# Nanobody design against exodeoxyribonuclease 7 small subunit

The target is the exodeoxyribonuclease 7 small subunit from Actinomycetes.

Target sequence: MTPSSKDAPSTAQRAASYESARDELAEVVARLEAGGLSLDESLTLWERGEKLAAICTRFLDGARERVEQALRTAPDSGAADAGGDEPEA

Starting nanobody, numbered sequentially along the chain: EVQLVESGGGLVQAGGSLRLSCAASGFTFRLYSMGWYRQAPGKQRVVVASISLGGRTDYPDSVKGRFTISRDNAKNTVYLQMNSLKPEDTAVYYCAKDLLPGLDDGIHWGQGTQVTVSS

Predicted complex (target, then binder):
Amino acid sequence: MTPSSKDAPSTAQRAASYESARDELAEVVARLEAGGLSLDESLTLWERGEKLAAICTRFLDGARERVEQALRTAPDSGAADAGGDEPEA
Amino acid sequence: EVQLVESGGGLVQAGGSLRLSCAASGFTFRLYSMGWYRQAPGKQRVVVASISLGGRTDYPDSVKGRFTISRDNAKNTVYLQMNSLKPEDTAVYYCAKDLLPGLDDGIHWGQGTQVTVSS
Repeated sequence: MTPSSKDAPSTAQRAASYESARDELAEVVARLEAGGLSLDESLTLWERGEKLAAICTRFLDGARERVEQALRTAPDSGAADAGGDEPEA
Repeated sequence: EVQLVESGGGLVQAGGSLRLSCAASGFTFRLYSMGWYRQAPGKQRVVVASISLGGRTDYPDSVKGRFTISRDNAKNTVYLQMNSLKPEDTAVYYCAKDLLPGLDDGIHWGQGTQVTVSS
């Protein structure tokens, strides 16, 4: 995981989210399933799909880790009326 | 060989509009995500619009509601409609191919077109 760097001025960045990667992956899969692509075009989309799937996996692994950490450190607030707010990670 | 040729830049007064075009060749255009980036002097090149192969669009808050990306797969062309322009929109605008969320690898760039918004 590369840390944020405000001193990398020429680096292009596009904000990533699980939903963006998931939605683009779904589009790639739909296009592959529709047929009519050459072998080379299909391989190109397959490779793009693999990259998008890896992005999705990184988000899901990170989310699982944050949930597991929150569950280990969260007070038992589900039984109390006074603190029904969402737990802090 | 991938070629991306931007056009439509120029000088415009604040509050005005411009439409940028990007003619693409050398790849099967309809299968790729496309986007527009901009770079002001001394700043990072940043995304201002993206459009997926299925037509899903995305914008940062700084331009949302003012900029609209579209594509014409029959003409191998991507467009950026820029409305309500502000001086801070002044930059060189670049067309880009192969946008993946959170990754810059594999992006091909055009030569850029200058947009200057006067106050």

All structures and outcomes here are model predictions, and none comes from an experiment.

## CDR2 and CDR3 at the target's charged residues

Step 1 makes R56N in CDR2 and L103F in CDR3, and predicted affinity falls relative to the starting design. Binder position 56 trades packing on target D23 for a hydrogen bond to target E27, while F103 rests on target I55 as the leucine does. CDR3 also loses contacts with target R14. Removing a positive charge beside acidic residues may be the cost, though neither mutation is tested alone.

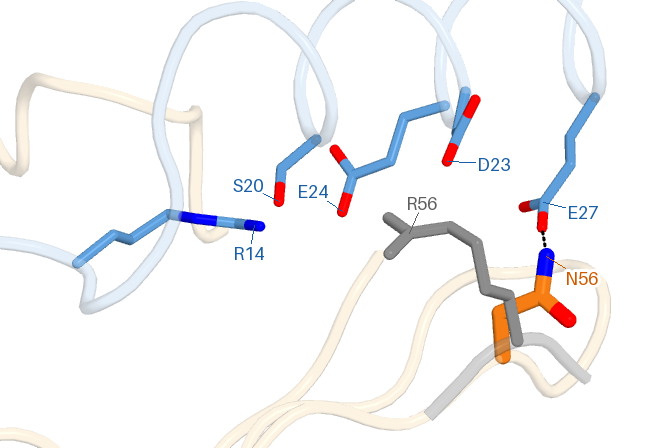
R56N near target D23 and E27, with the old side chain gray, the new one orange and target residues blue. Dashes in these pictures mark polar contacts in a single prediction; the text counts only contacts that most of the models share.

Step 2 combines G54K in CDR2 with D98N and L99R in CDR3 and is computed to be unfavorable. No reliable pose emerges, so any explanation is tentative. D98N removes the charge that pairs with target R48, and L99R puts a positive side chain where leucine lies against target R14.

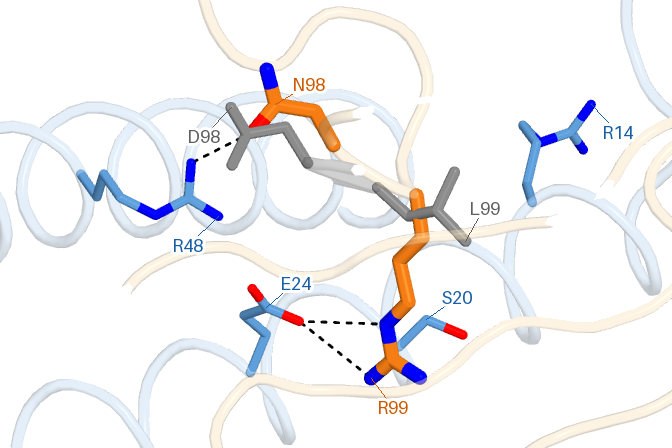
L99R and D98N, shown with target R14, E24 and R48.

In step 3, L99T and L100V leave predicted affinity about level. Binder T99 gives up the leucine's contacts with target R14, and position 100 moves from target K51 and L52 to A21, E24 and L52. The nanobody shifts, losing the hydrogen bond from its S33 to target R48. The new packing may offset the losses.

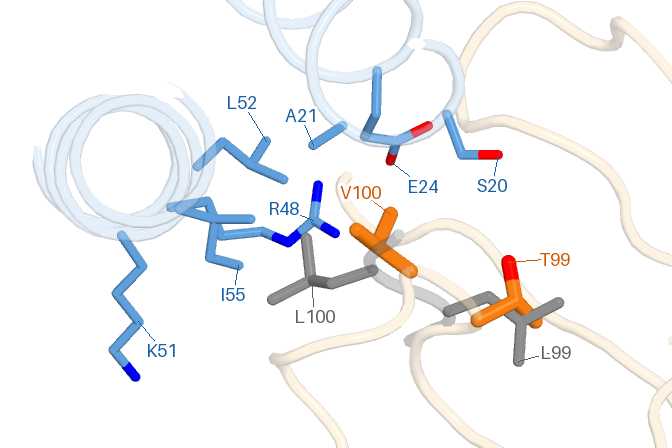
L100V and L99T, with target A21, E24, K51 and L52.

Step 4 makes Y32G in CDR1 with L99V and D104S in CDR3, and is computed to be roughly neutral. Glycine forfeits the tyrosine's packing on target T44, the backbone at binder position 99 switches from target R14 to R48, and position 104 has little contact to lose. In the shifted pose, binder D98 drops its salt bridge to target R48, perhaps balanced by new CDR3 packing on target S17 and I55. The starting design remains the running best.

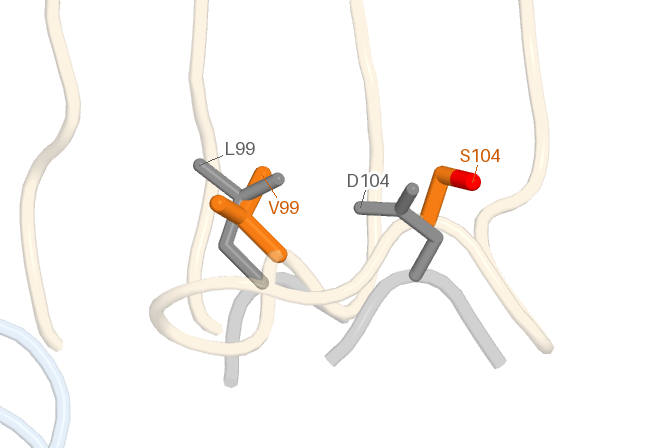
L99V and D104S, with the old binder laid onto the new pose.

With Y32H, R56K and the CDR3 mutation D105E in step 5, predicted affinity rises. Binder K56 keeps the arginine's packing on target D23 and adds a salt bridge to it. Binder H32 still lies against target T44, and position 105 has no lasting contact either way. The new charge pair is a plausible contributor, although the pose also moves. All three mutations enter the running best.

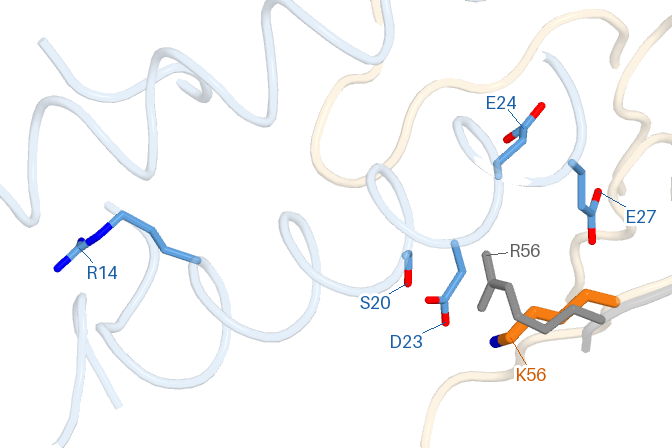
R56K, shown with target D23, E24 and E27.

## Loop packing against the target helices

Step 6 tries L53F, K56R and P101K, which together are expected to hurt. Binder F53 reaches target E27, V28 and R31 in place of E24, and R56 forms salt bridges with target D23 and E27. However, K101 only grazes the helix where proline nestles against target S17, S20 and A21. Losing that compact, rigid ring may outweigh the added contacts.

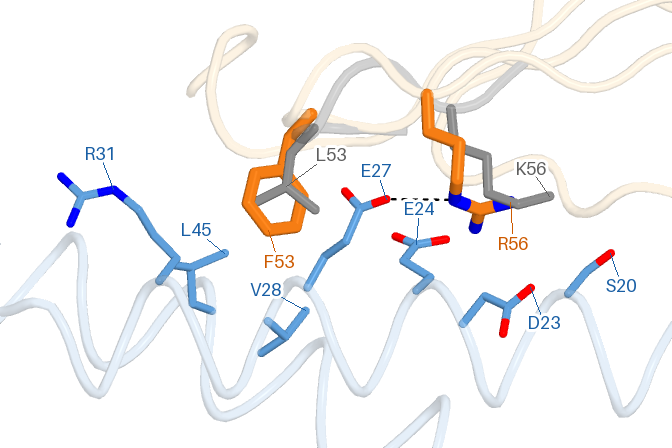
L53F and K56R, with target D23, E27, V28 and R31.

Predicted affinity falls sharply in step 7, with S33Y, L53K and P101Q. The nanobody cannot be placed with confidence. In the running best, S33 hydrogen-bonds to target R48 while L53 and P101 supply nonpolar packing, roles that a bulky ring and flexible polar chains may fill poorly.

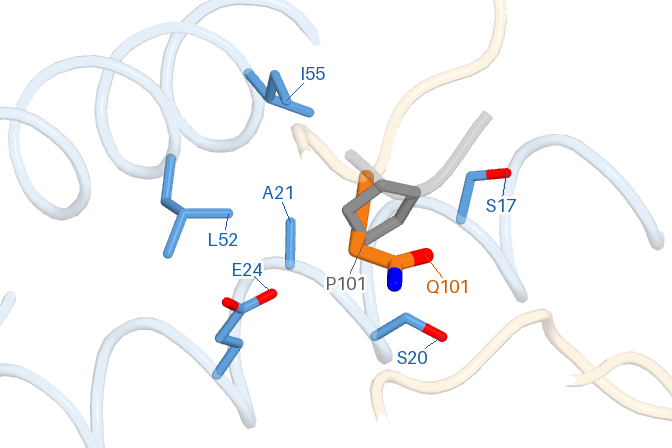
P101Q, shown with target S17, S20 and A21.

Step 8 pairs L31Y with L53V and is computed to be strongly unfavorable, again without a dependable pose. Tyrosine may be too large where binder L31 meets target E41 and L45, and valine may fall short of the contact that binder L53 makes with target E24.

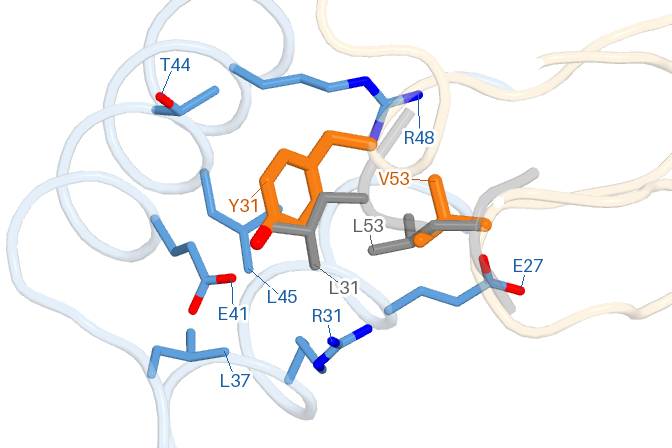
L31Y and L53V, with target E27, R31, E41 and L45.

The CDR3 mutations D98Y and P101F, in step 9, are expected to hurt greatly. They replace a residue whose backbone bonds to target R48 and the proline lying on target S17, S20 and A21. Two aromatic rings could crowd the loop, but there is no trustworthy pose to check.

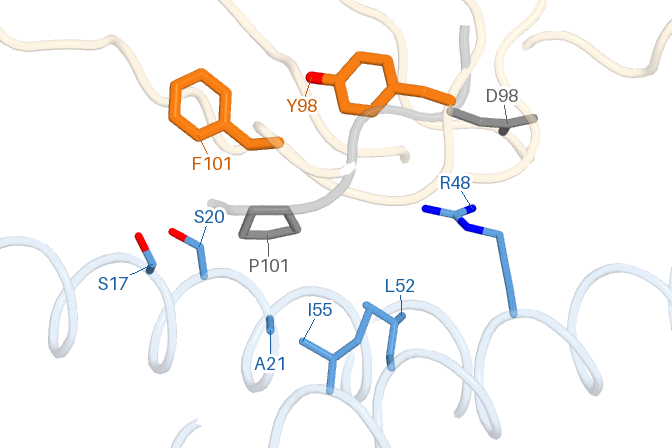
P101F and D98Y, with target S17, S20, A21 and R48.

Step 10 introduces R30W, S52M and P101A, and predicted affinity falls steeply. The binding geometry is unresolved. On chemical grounds, tryptophan cannot keep binder R30's salt bridge to target E41, methionine lacks the hydroxyl that binder S52 offers target E27, and alanine restrains CDR3 less than proline.

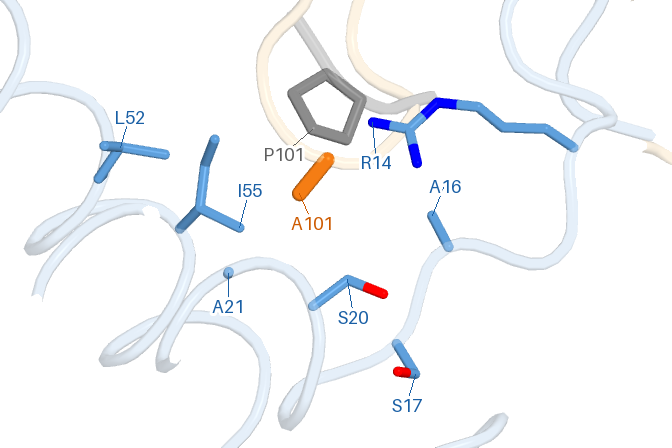
P101A, shown with target S17, S20 and A21.

Step 11 makes L31I in CDR1 and I107T in CDR3, a pair computed to be favorable. Binder I31 keeps contact with target E41 and L45 and adds T44. Binder T28 gains packing on target E41 and P101 on target L52, while L103 leaves target I55. Position 107 makes no stable contact before or after, so a better fit of the branched isoleucine is the likelier cause. Both mutations are carried forward.

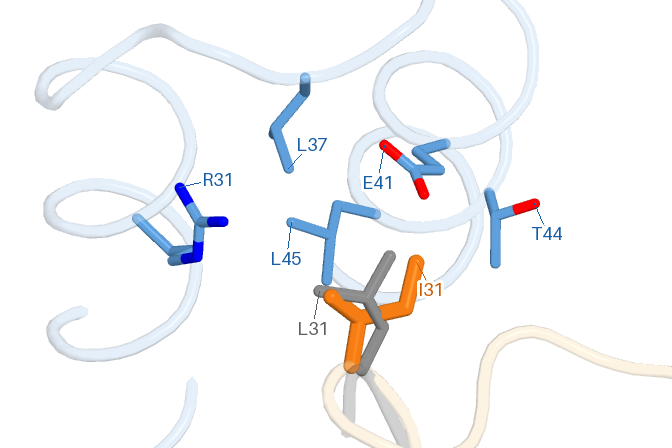
L31I, with target E41, T44 and L45.

## The target surface from Q13 to R31 and the neighboring helix

In step 12, S33Q, L100Q and G102L are computed to be very unfavorable. Binder position 33 exchanges its hydrogen bond to target R48 for packing on E24. Position 100 leaves target R48, K51 and I55 to hydrogen-bond with S20 and E24, and L102 settles on target S17 and I55. The shifted pose brings binder D98 near the like-charged target E24. The new hydrogen bonds may not repay the cost of burying polar glutamines.

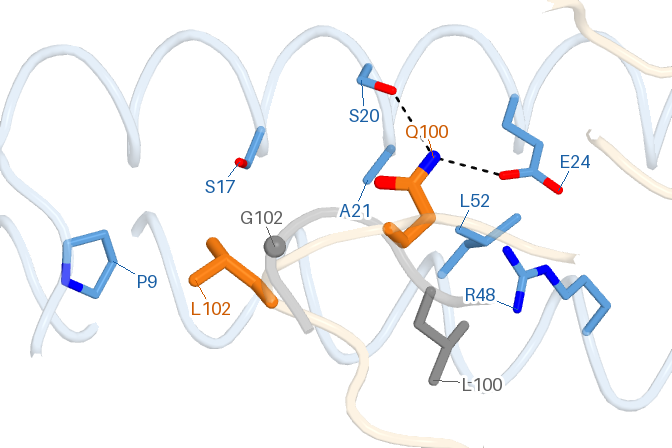
L100Q and G102L, with target S17, S20, A21 and E24.

Step 13 combines G54Y and L99D, and predicted affinity falls by a wide margin. Both binder positions keep their backbone hydrogen bonds, to target E27 and R48 respectively, and the tyrosine adds contacts with target E27 and R31. Binder P101 loses target L52, but the contacts do not explain so large a drop.

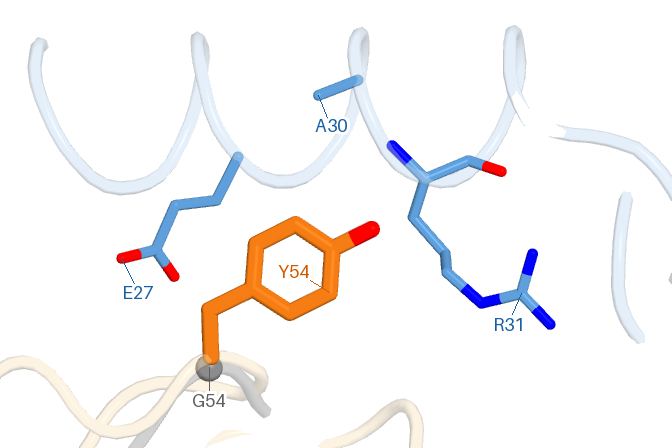
G54Y, shown with target E27, A30 and R31.

R30Q, L53I and P101Y make up step 14 and are expected to hurt considerably. Binder Q30 escapes the repulsion from target R31 but sacrifices the salt bridge to target E41. Binder I53 adds contact with target E27, and Y101 keeps the proline's packing while hydrogen-bonding to target S20 and E24. Binder S33 and D98 both lose hydrogen bonds to target R48. The missing salt bridge and a less rigid loop could both contribute.

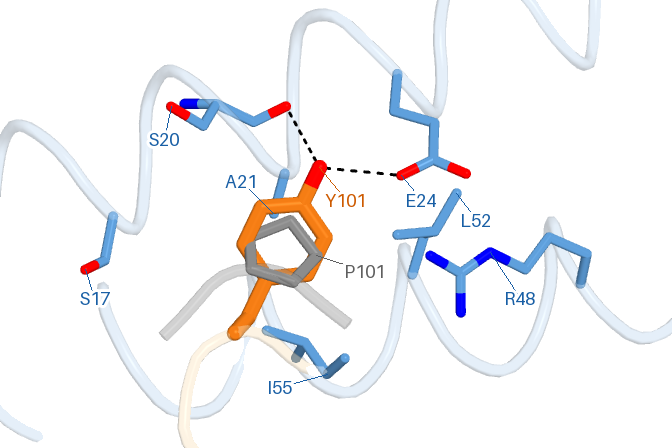
P101Y, with target S20, A21, E24 and L52.

Step 15 restores three starting residues through I31L, H32Y and K56R, and predicted affinity falls sharply. Binder L31 touches target L37 and E41 but lets go of T44 and L45. Binder Y32 packs more closely on target T44, R56 keeps the salt bridge to target D23, and D98 regains one with target R48. The changed packing at position 31 is the clearest loss, consistent with step 11, though it is not isolated.

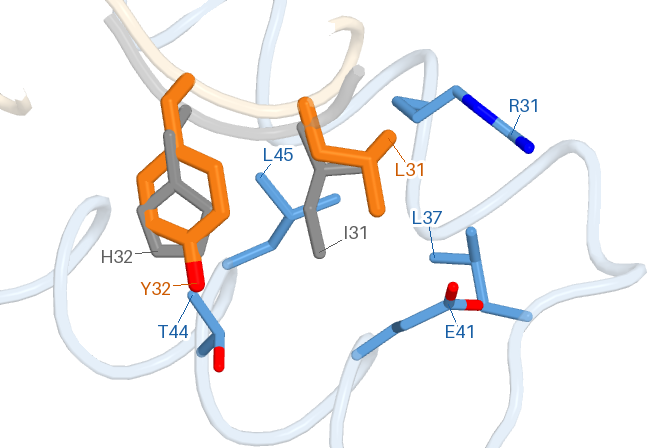
I31L and H32Y, with target L37, E41, T44 and L45.

In step 16, S33K, L100V and G102F are expected to help. Binder position 33 leaves target R48 to hydrogen-bond with S20 and pack on E24. Position 100 moves from target R48, K51 and I55 to S17, and F102 covers target Q13 and A16, whereas glycine only skims S17. As in step 12, binder D98 approaches target E24, but here the lysine's positive charge may ease the repulsion. This design becomes the running best.

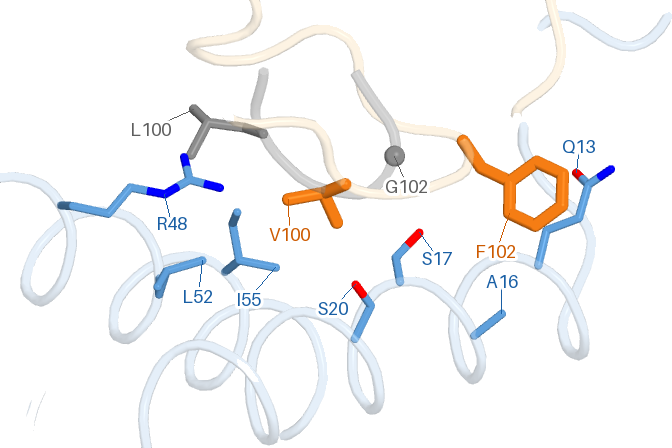
L100V and G102F, with target Q13, A16 and S17.

## The whole interface

The step 16 design is the best overall, with predicted affinity far above the start and a confidently modelled interface. It carries L31I, Y32H, S33K, R56K, L100V, G102F, D105E and I107T.

Final sequence: EVQLVESGGGLVQAGGSLRLSCAASGFTFRIHKMGWYRQAPGKQRVVVASISLGGKTDYPDSVKGRFTISRDNAKNTVYLQMNSLKPEDTAVYYCAKDLVPFLDEGTHWGQGTQVTVSS

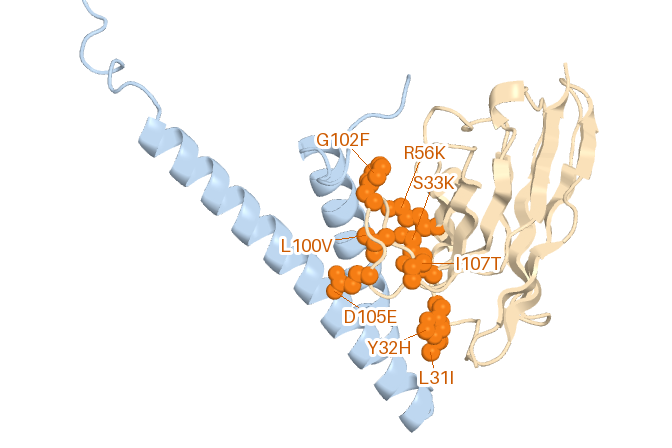
The final complex, with the target pale blue, the binder pale orange and side chains that differ from the start as orange spheres.

Because mutations are always tested in groups, preferences at single positions are inferences. In CDR1, the predictions favor isoleucine at 31 against target E41, T44 and L45, arginine at 30 paired with target E41, and lysine at 33 beside target S20 and E24. In CDR2, they favor small residues, S52 and G54, hydrogen-bonding to target E27, with L53 packed on target E27 and R31 and a lysine at 56 paired with target D23.

In CDR3, they favor a nonpolar run of V100, P101, F102 and L103 over target Q13, A16, S17, S20 and I55. Acidic binder residues flank it, with D98 pairing with target R48 and E105 with target R58.

The predictions argue against replacing binder P101 or L53, since every combination that does so fares worse. The same holds for enlarging binder G54, removing the charge of R30 or D98, or placing tyrosine at 31 or 33. Extra contacts alone are a poor guide on this target, as several designs gain them while predicted affinity falls.